# Substitutions at a nanobody interface with R-phycoerythrin subunit beta

The target is R-phycoerythrin subunit beta (cpeB) from Prochlorococcus marinus subsp. pastoris. The site is a mostly helical surface with an adjoining loop, and the binder is a 119-residue nanobody.

Target sequence: MTVSKSNQILSNDRDLENISNKNIEDIKEFINTANSRLDAIDSITNNSHAIAADAVTAMICENQDSVNTKISLDTTNKMSVCLRDGEIILRIVSYLLISDDESVLSKNCLKDLKNTYLALGVPLKNAIRVFELMRDATISDLKSTVNSMKGEKEFLSDLISNTEFQFERIINLLR

Starting nanobody: QLQLVESGGGLVQPGGSLRLSCEASGFTFSSYTMGWYRQAPGKQRELVAFIVTGGSTNYADSVKGRFTISRDNAKNTVYLQMNSLRPEDTAIYYCATYTWEGYTLFDYWGKGTPVTVSS

A model of the two together, with the target as the first chain:
């Protein structure tokens, strides 16, 4: 979200007394919209365990071999890594949605993610699938959260597009 | 302790319909992914359908368009609506879930409910 609307309103309308009350109402609406957008993004962080856990579980269910046999301790340990990393990724995505500060991707543990998974024996195909399922679940969470809100909701489309973009960048680290 | 109880199985003619229910009881899930599996005589257990907490669904190819999974989170219940049943759908149908407690994954299974499709 940018502040250009509020800056433009203030600069354009200072010379007209009758418009100054309208500018105050426009500023109030901008602040309410920004708070609603931040609340939607905060929901991702608050639901991060559930989003990541559902994604790992869905990937396990999609793999008939893991579903048809008792889940081994080795499989559980590998998938718990995906769950923990998924929670971290969701926090990183939330940060990127707020700040667009790309330096977090180069200065954190994600830069070596592929090599870490190869060393741990986590199948890259399965990890990619988990992160794709997390992307879809995150978008569903955003839609659910925003649709329950009152007021202007036009930010949802940009939020979804940015979420898709950030997840694609993270998934490409495993490709 | 989590328990899963299936109901709604029985004998039905080809082309008929059945609705299976699975009620979960015990403690609150950390994950709500729930699924239906089936095992025909002499065959391995196979996935039929699953539904995640957010409502996304997945179906085995053999049942797409005929079966519908749904859930009622307020009742901790998942349903499987089975339409256009075929003799090949004859099996014991099991409800199952995977739950995470922290970073430990547990699987829970019901006892199964038999479904027989024959003329």
């Amino acid at each position: 979200m940018t502040v250009s609307k509020s800056n433009q309103i203030l600069s354009n309308d200072r010379d007209l007394e009758n418009i100054s009350n309208k500018n105050i109402e426009d500023i109030k609406e901008f602040i309410n919209t920004a708070n609603s957008r931040l609340d939607a993004i905060d929901s991702i962080t608050n639901n991060s365990h559930a989003i990541a856990a559902d994604a790992v579980t869905a990937m396990i269910c999609e793999n008939q071999d893991s579903v048809n046999t008792k889940i081994s301790l080795d499989t559980t340990n590998k998938m718990s890594v995906c769950l923990r990393d998924g929670e971290i990724i969701l926090r990183i995505v939330s940060y990127l949605l707020i700040s667009d500060d790309e330096s977090v991707l180069s200065k954190n543990c994600l830069k070596d993610l592929k090599n870490t998974y190869l060393a741990l024996g986590v199948p890259l195909k399965n990890a990619i699938r988990v992160f794709e399922l997390m992307r879809d679940a995150t978008i569903s969470d955003l839609k659910s959260t925003v649709n329950s809100m009152k007021g202007e909701k036009e930010f949802l489309s940009d939020l979804i597009s940015n979420t898709e973009f950030q997840f694609e960048r993270i998934i490409n680290l495993l490709r | 302790q989590l328990q899963l109880v299936e109901s709604g199985g029985g004998l039905v003619q080809p082309g008929g319909s059945l609705r299976l229910s699975c009620e979960a009881s015990g403690f609150t899930f950390s994950s709500y992914t729930m699924g239906w599996y089936r095992q025909a005589p002499g065959k391995q257990r196979e996935l039929v359908a699953f539904i995640v907490t957010g409502g996304s669904t997945n179906y085995a190819d053999s049942v797409k368009g005929r079966f519908t999974i749904s859930r009622d989170n307020a009742k901790n219940t998942v349903y499987l609506q089975m339409n256009s049943l075929r003799p090949e759908d004859t099996a014991i149908y099991y409800c199952a879930t995977y739950t995470w407690e922290g970073y430990t994954l547990f699987d829970y299974w019901g006892k199964g409910t038999p479904v027989t499709v024959s003329s």

All structures are predicted, and every binding outcome is computed from them rather than measured. Numbering is sequential along each chain and follows no antibody scheme.

Initially, binder S31, T33 and T53 hydrogen-bond to target D54, while binder F50 covers target A58, C61 and E62. CDR3 contributes Y98, W100, Y103, L105 and D107.

## CDR1 and CDR2 beside target D54

The first design carries Y32->H/V52->S. Both original residues graze target D54, and the valine also brushes target A58. Predicted binding is up from the start, and this becomes the working design.

The new side chains still make little contact, but binder T33 gains a backbone hydrogen bond to target D54, and binder L47 pairs its backbone with that of target S66. Smaller residues may let the nanobody settle differently, though neither substitution is isolated.

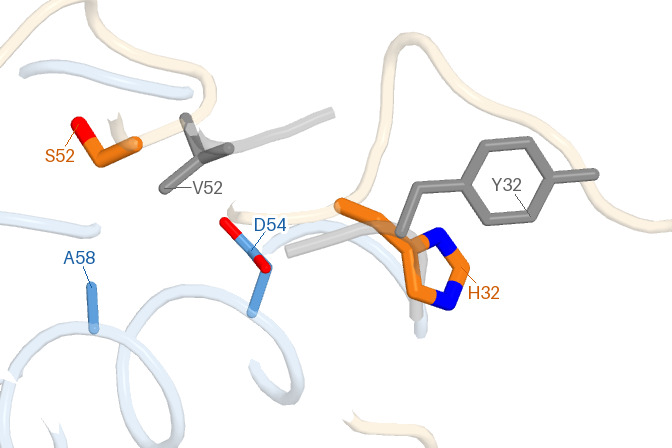
Y32->H/V52->S near target D54 and A58, with old side chains gray, new ones orange and target residues blue. Here and below, any dashes link polar atoms that lie close in one sampled model; the description keeps to bonds found in a majority of the models.

## The CDR3 aromatic residues

Next is H32->Y/Y98->H. Binder H32 grazes target D54, while Y98 rests against target T57, C61 and I71 and hydrogen-bonds to target Q64. The prediction makes this design a loser by a wide margin.

H98 touches only target V67, and the backbone bond to target S66 disappears. Histidine is probably too short and polar to bridge helix and loop as tyrosine does, although the reversion at 32 may contribute.

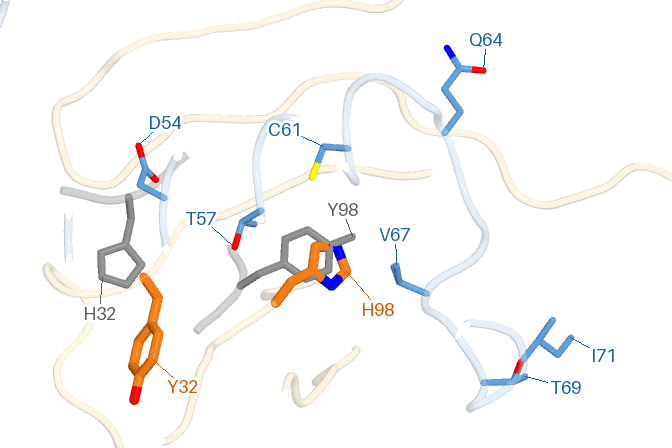
H32->Y/Y98->H with target D54, T57, C61, Q64, V67 and I71.

Y98->L/W100->K replaces the same tyrosine together with binder W100, which lies against target A53, V56, S80 and L83 and hydrogen-bonds to target T57 and the A53 backbone. In the model, this variant performs far worse than the working design.

No reliable bound arrangement emerges. Losing two aromatic rings and bringing a charge to a largely nonpolar patch plausibly dismantles the core.

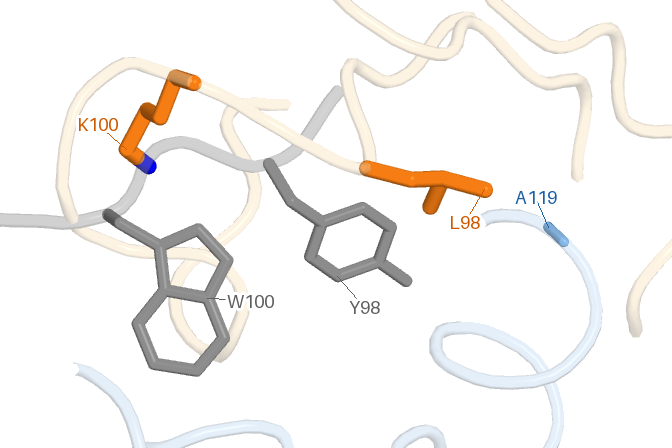
Y98->L/W100->K near target A119, with the old binder laid onto the new pose.

## The interface margins

In G35->A/S52->T/D107->E, binder G35 and D107 begin without stable contacts, and S52 lightly touches target A58. The resulting binder is predicted to engage the target less tightly than the working design does.

Binder E107 and R45 reach target T69, but the backbone bond to target S66 and the bond from binder Y98 to target Q64 are lost. The added bulk may shift the nanobody along the target loop.

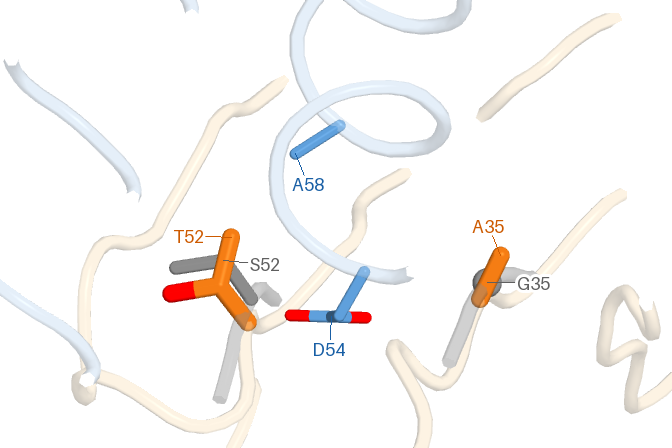
G35->A and S52->T with target D54 and A58.

H32->Y/S52->T alters two binder residues that only skim target D54 and A58, respectively. Modelled binding moves downward relative to the working design.

Y32 has no lasting contact, T52 remains marginal, and binder W100 loses its bond to the target A53 backbone. Other contacts are gained, so the cause is unclear.

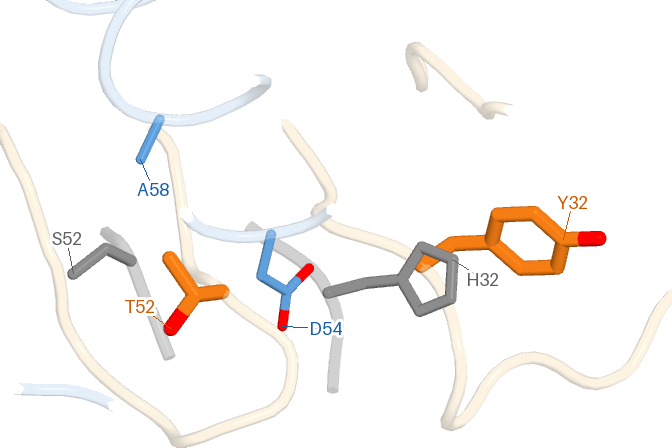
H32->Y/S52->T beside target D54 and A58.

Y108->H changes a CDR3 residue with no persistent target contact. Computed binding is slightly up, and the substitution joins the working design. H108 also stays clear of the target, so the contacts do not explain the gain.

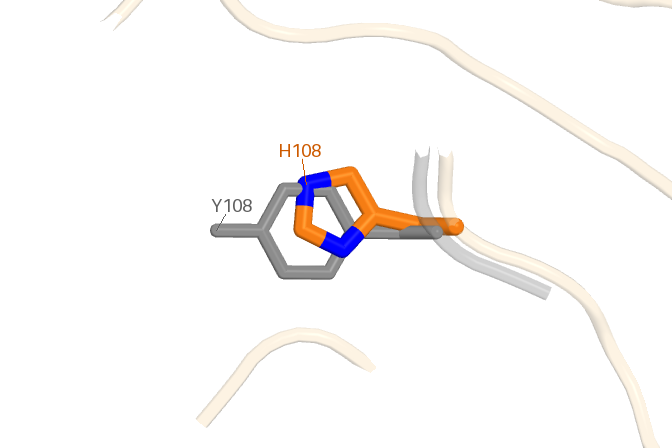
Y108->H, with no target residue close enough to be drawn.

## The helical face and its flanking CDR positions

T33->K/T53->S/W100->F touches all three CDRs. Binder T33 and T53 hydrogen-bond to target D54, while W100 covers target A53, V56 and L83 and bonds to target T57. This design is a heavy loser for predicted binding.

The model cannot place it with confidence. Phenylalanine lacks the indole hydrogen-bond donor, and lysine may be too long to replace threonine despite a charge that complements aspartate. The individual effects cannot be separated.

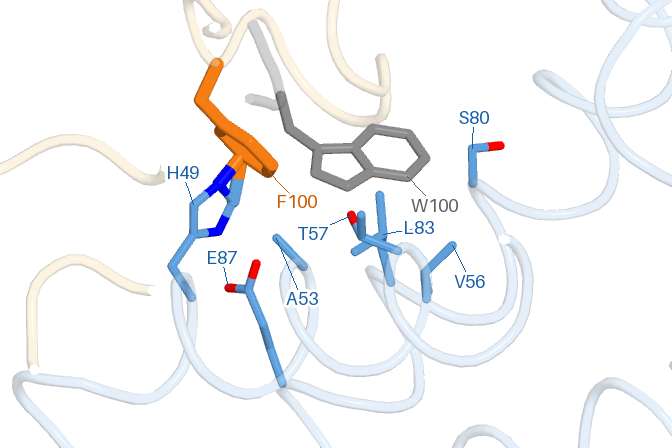
W100->F among target A53, V56, T57, S80 and L83.

H32->Y/D107->Q/H108->Y restores both starting tyrosines and removes a negative charge. Of the old residues, only H32 meets the target, lightly at D54. The variant is predicted to perform far worse than the working design.

Q107 merely brushes target T69. Binder L47 loses its bond to target S66, as does binder S56 to target R129, suggesting an indirect effect on how the nanobody sits.

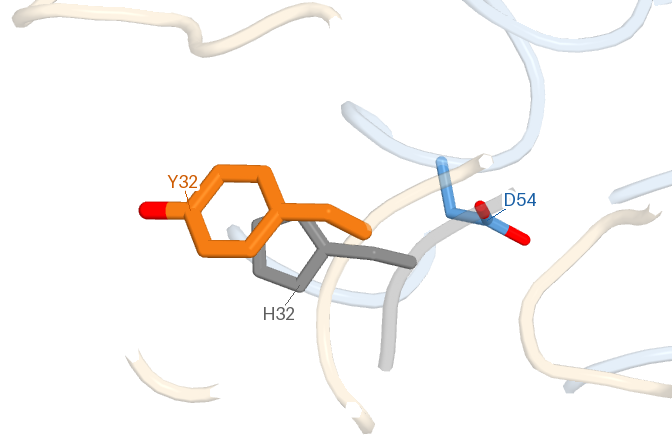
H32->Y beside target D54.

H32->Y/L105->F/H108->Y combines the same reversions with a larger replacement for binder L105, which leans on target I71. This binder is expected to engage far less tightly than the working design.

F105 reaches target I60, I71 and T76, but binder framework residues Y37 and L47 lose contacts with target Q64, T69 and S66. The ring may push the loop away from the framework, or the reversions may be responsible.

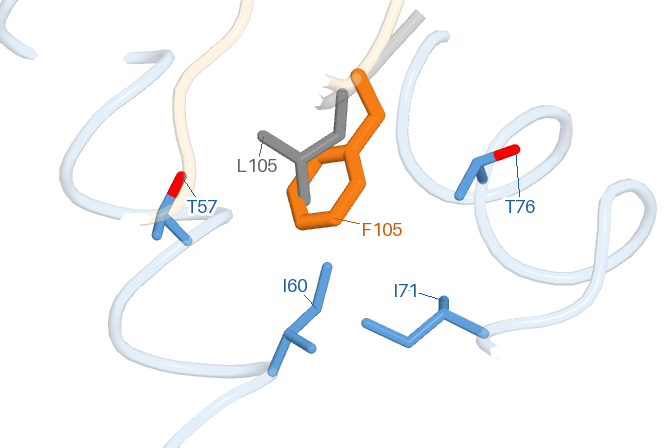
L105->F with target T57, I60, I71 and T76.

H32->Y/T33->S/H108->Y instead trims binder T33, which bonds to target D54 through both backbone and side chain. Per the model, binding moves sharply downward.

No dependable pose results. Serine keeps the hydroxyl, so threonine's methyl group may help position it, but the reversions confound that reading.

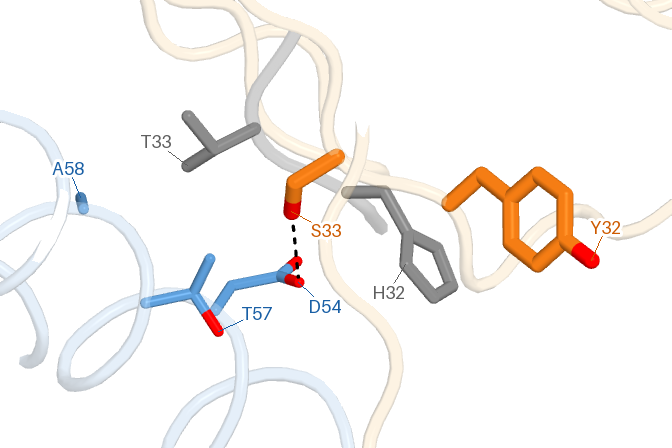
H32->Y and T33->S near target D54, T57 and A58.

H32->Y/G35->T/H108->Y pairs the reversions with a branched residue in place of binder G35, which has no stable target contact. Predicted binding is far down against the working design.

The placement is again uncertain. Threonine might crowd neighboring binder residues, although every design restoring both tyrosines fares poorly whatever accompanies them.

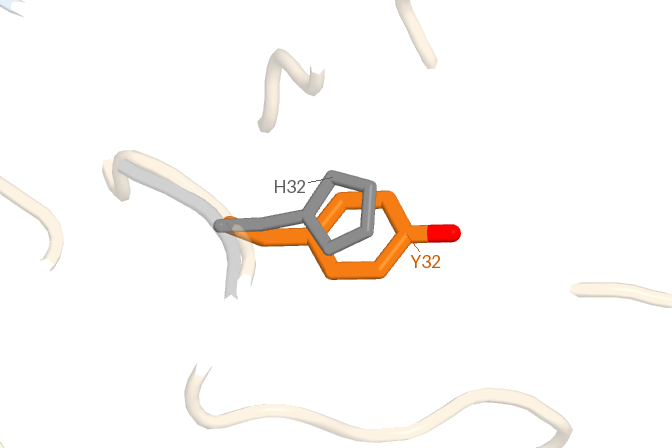
H32->Y with the old binder laid onto the new pose and no target residue near enough to draw.

## CDR2 around target A58 and E62

In G35->A/S52->V/S56->Y, binder G35 starts without a target partner, S52 grazes target A58, and S56 hydrogen-bonds to target R129. The model makes this design a winner for binding, and all three substitutions are carried forward.

Y56 keeps the bond to target R129, adds one to target E62, and lies against target A58 and L133. V52 presses on target D54, while binder T33 trades its bonds there for contact with target T57. The backbone bond to target S66 is lost, so it appears dispensable. Tyrosine suits this mixed charged and nonpolar patch and is a plausible contributor, though it is not tested alone.

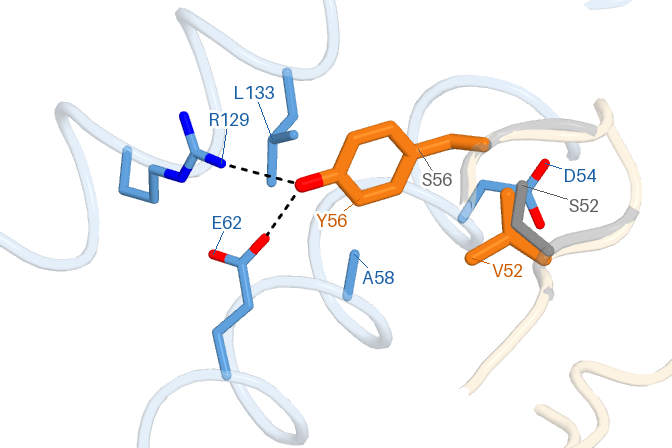
S52->V and S56->Y with target D54, A58, E62, R129 and L133, the old binder laid onto the new pose.

F50->W enlarges the binder ring covering target A58, C61 and E62. In the prediction, this variant performs far worse than the working design.

W50 retains target C61 and E62 but loses A58. Binder L47, V52 and T33 also lose their packing against target C61, D54 and T57, respectively. The indole probably disrupts a close fit, and the renewed bonds from binder T33 to target D54 do not compensate.

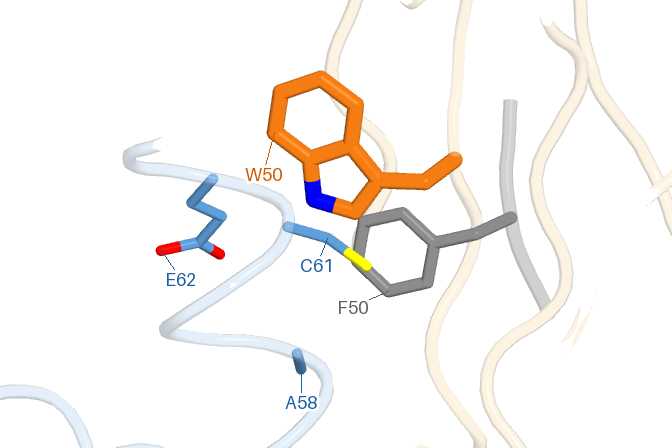
F50->W against target A58, C61 and E62.

Y56->L/D107->E replaces the tyrosine spanning target A58, E62, R129 and L133 and lengthens binder D107, which lacks a stable partner. This binder is predicted to engage about as tightly as the working design, which is retained.

L56 touches target D136, while E107 meets target K70 and I71 and bonds to the latter's backbone. These loop contacts may offset the loss of tyrosine, or neither position may matter greatly. E107 also appears in an earlier, lower-ranked design, so it offers no consistent benefit.

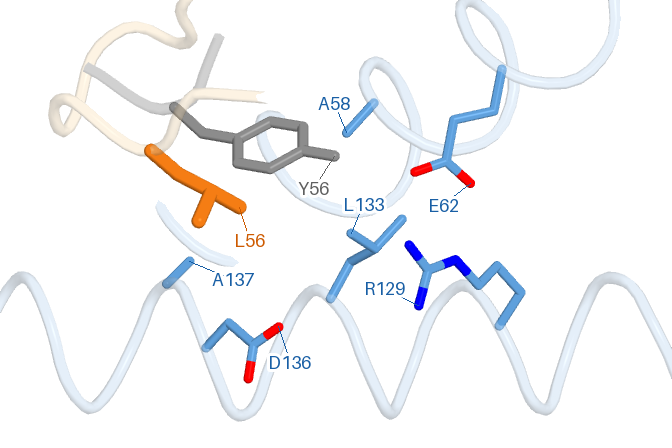
Y56->L with target A58, E62, R129, L133 and D136.

## The whole interface

The best design overall is the one produced by G35->A/S52->V/S56->Y. With position 52 back at valine, it differs from the start by Y32->H/G35->A/S56->Y/Y108->H. Its predicted binding is far better than the start's, and its interface is confidently modelled.

Final nanobody: QLQLVESGGGLVQPGGSLRLSCEASGFTFSSHTMAWYRQAPGKQRELVAFIVTGGYTNYADSVKGRFTISRDNAKNTVYLQMNSLRPEDTAIYYCATYTWEGYTLFDHWGKGTPVTVSS

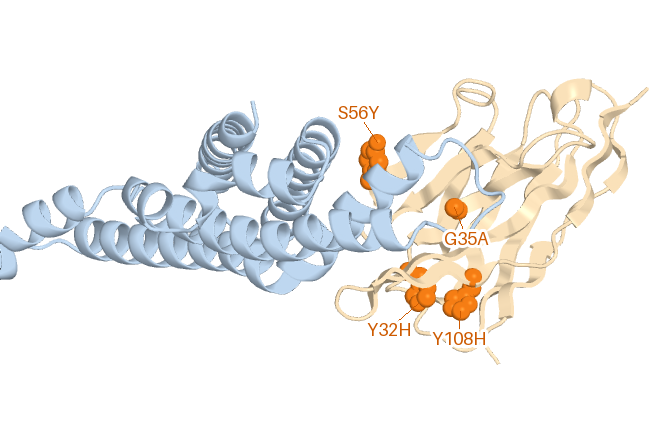
The final complex, with the target pale blue, the binder pale orange and side chains that differ from the start as orange spheres.

The predictions favor an aromatic core: binder F50 over target A58, C61 and E62, binder Y98 bridging target T57, C61 and I71, and binder W100 covering target A53, V56, S80 and L83 while bonding to T57. Around it, they favor short hydrogen-bonding groups at target D54, supplied by binder T53 and the G54 backbone, with threonine retained at binder 33.

At the edges, binder Y37 meets target Q64, binder Y103 covers target L83 and R84, and binder L105 rests on target I71 and T76. Tyrosine fits binder position 56, although leucine does about as well when paired with E107. Histidine is favored slightly at binder 108 and, on evidence from combined substitutions only, at 32.

The clearest change to avoid is tryptophan at binder 50. Designs that shrink binder Y98 or W100, replace T33, enlarge L105, or put threonine at 35 or 52 are also disfavored, though each carries other substitutions that may share the blame.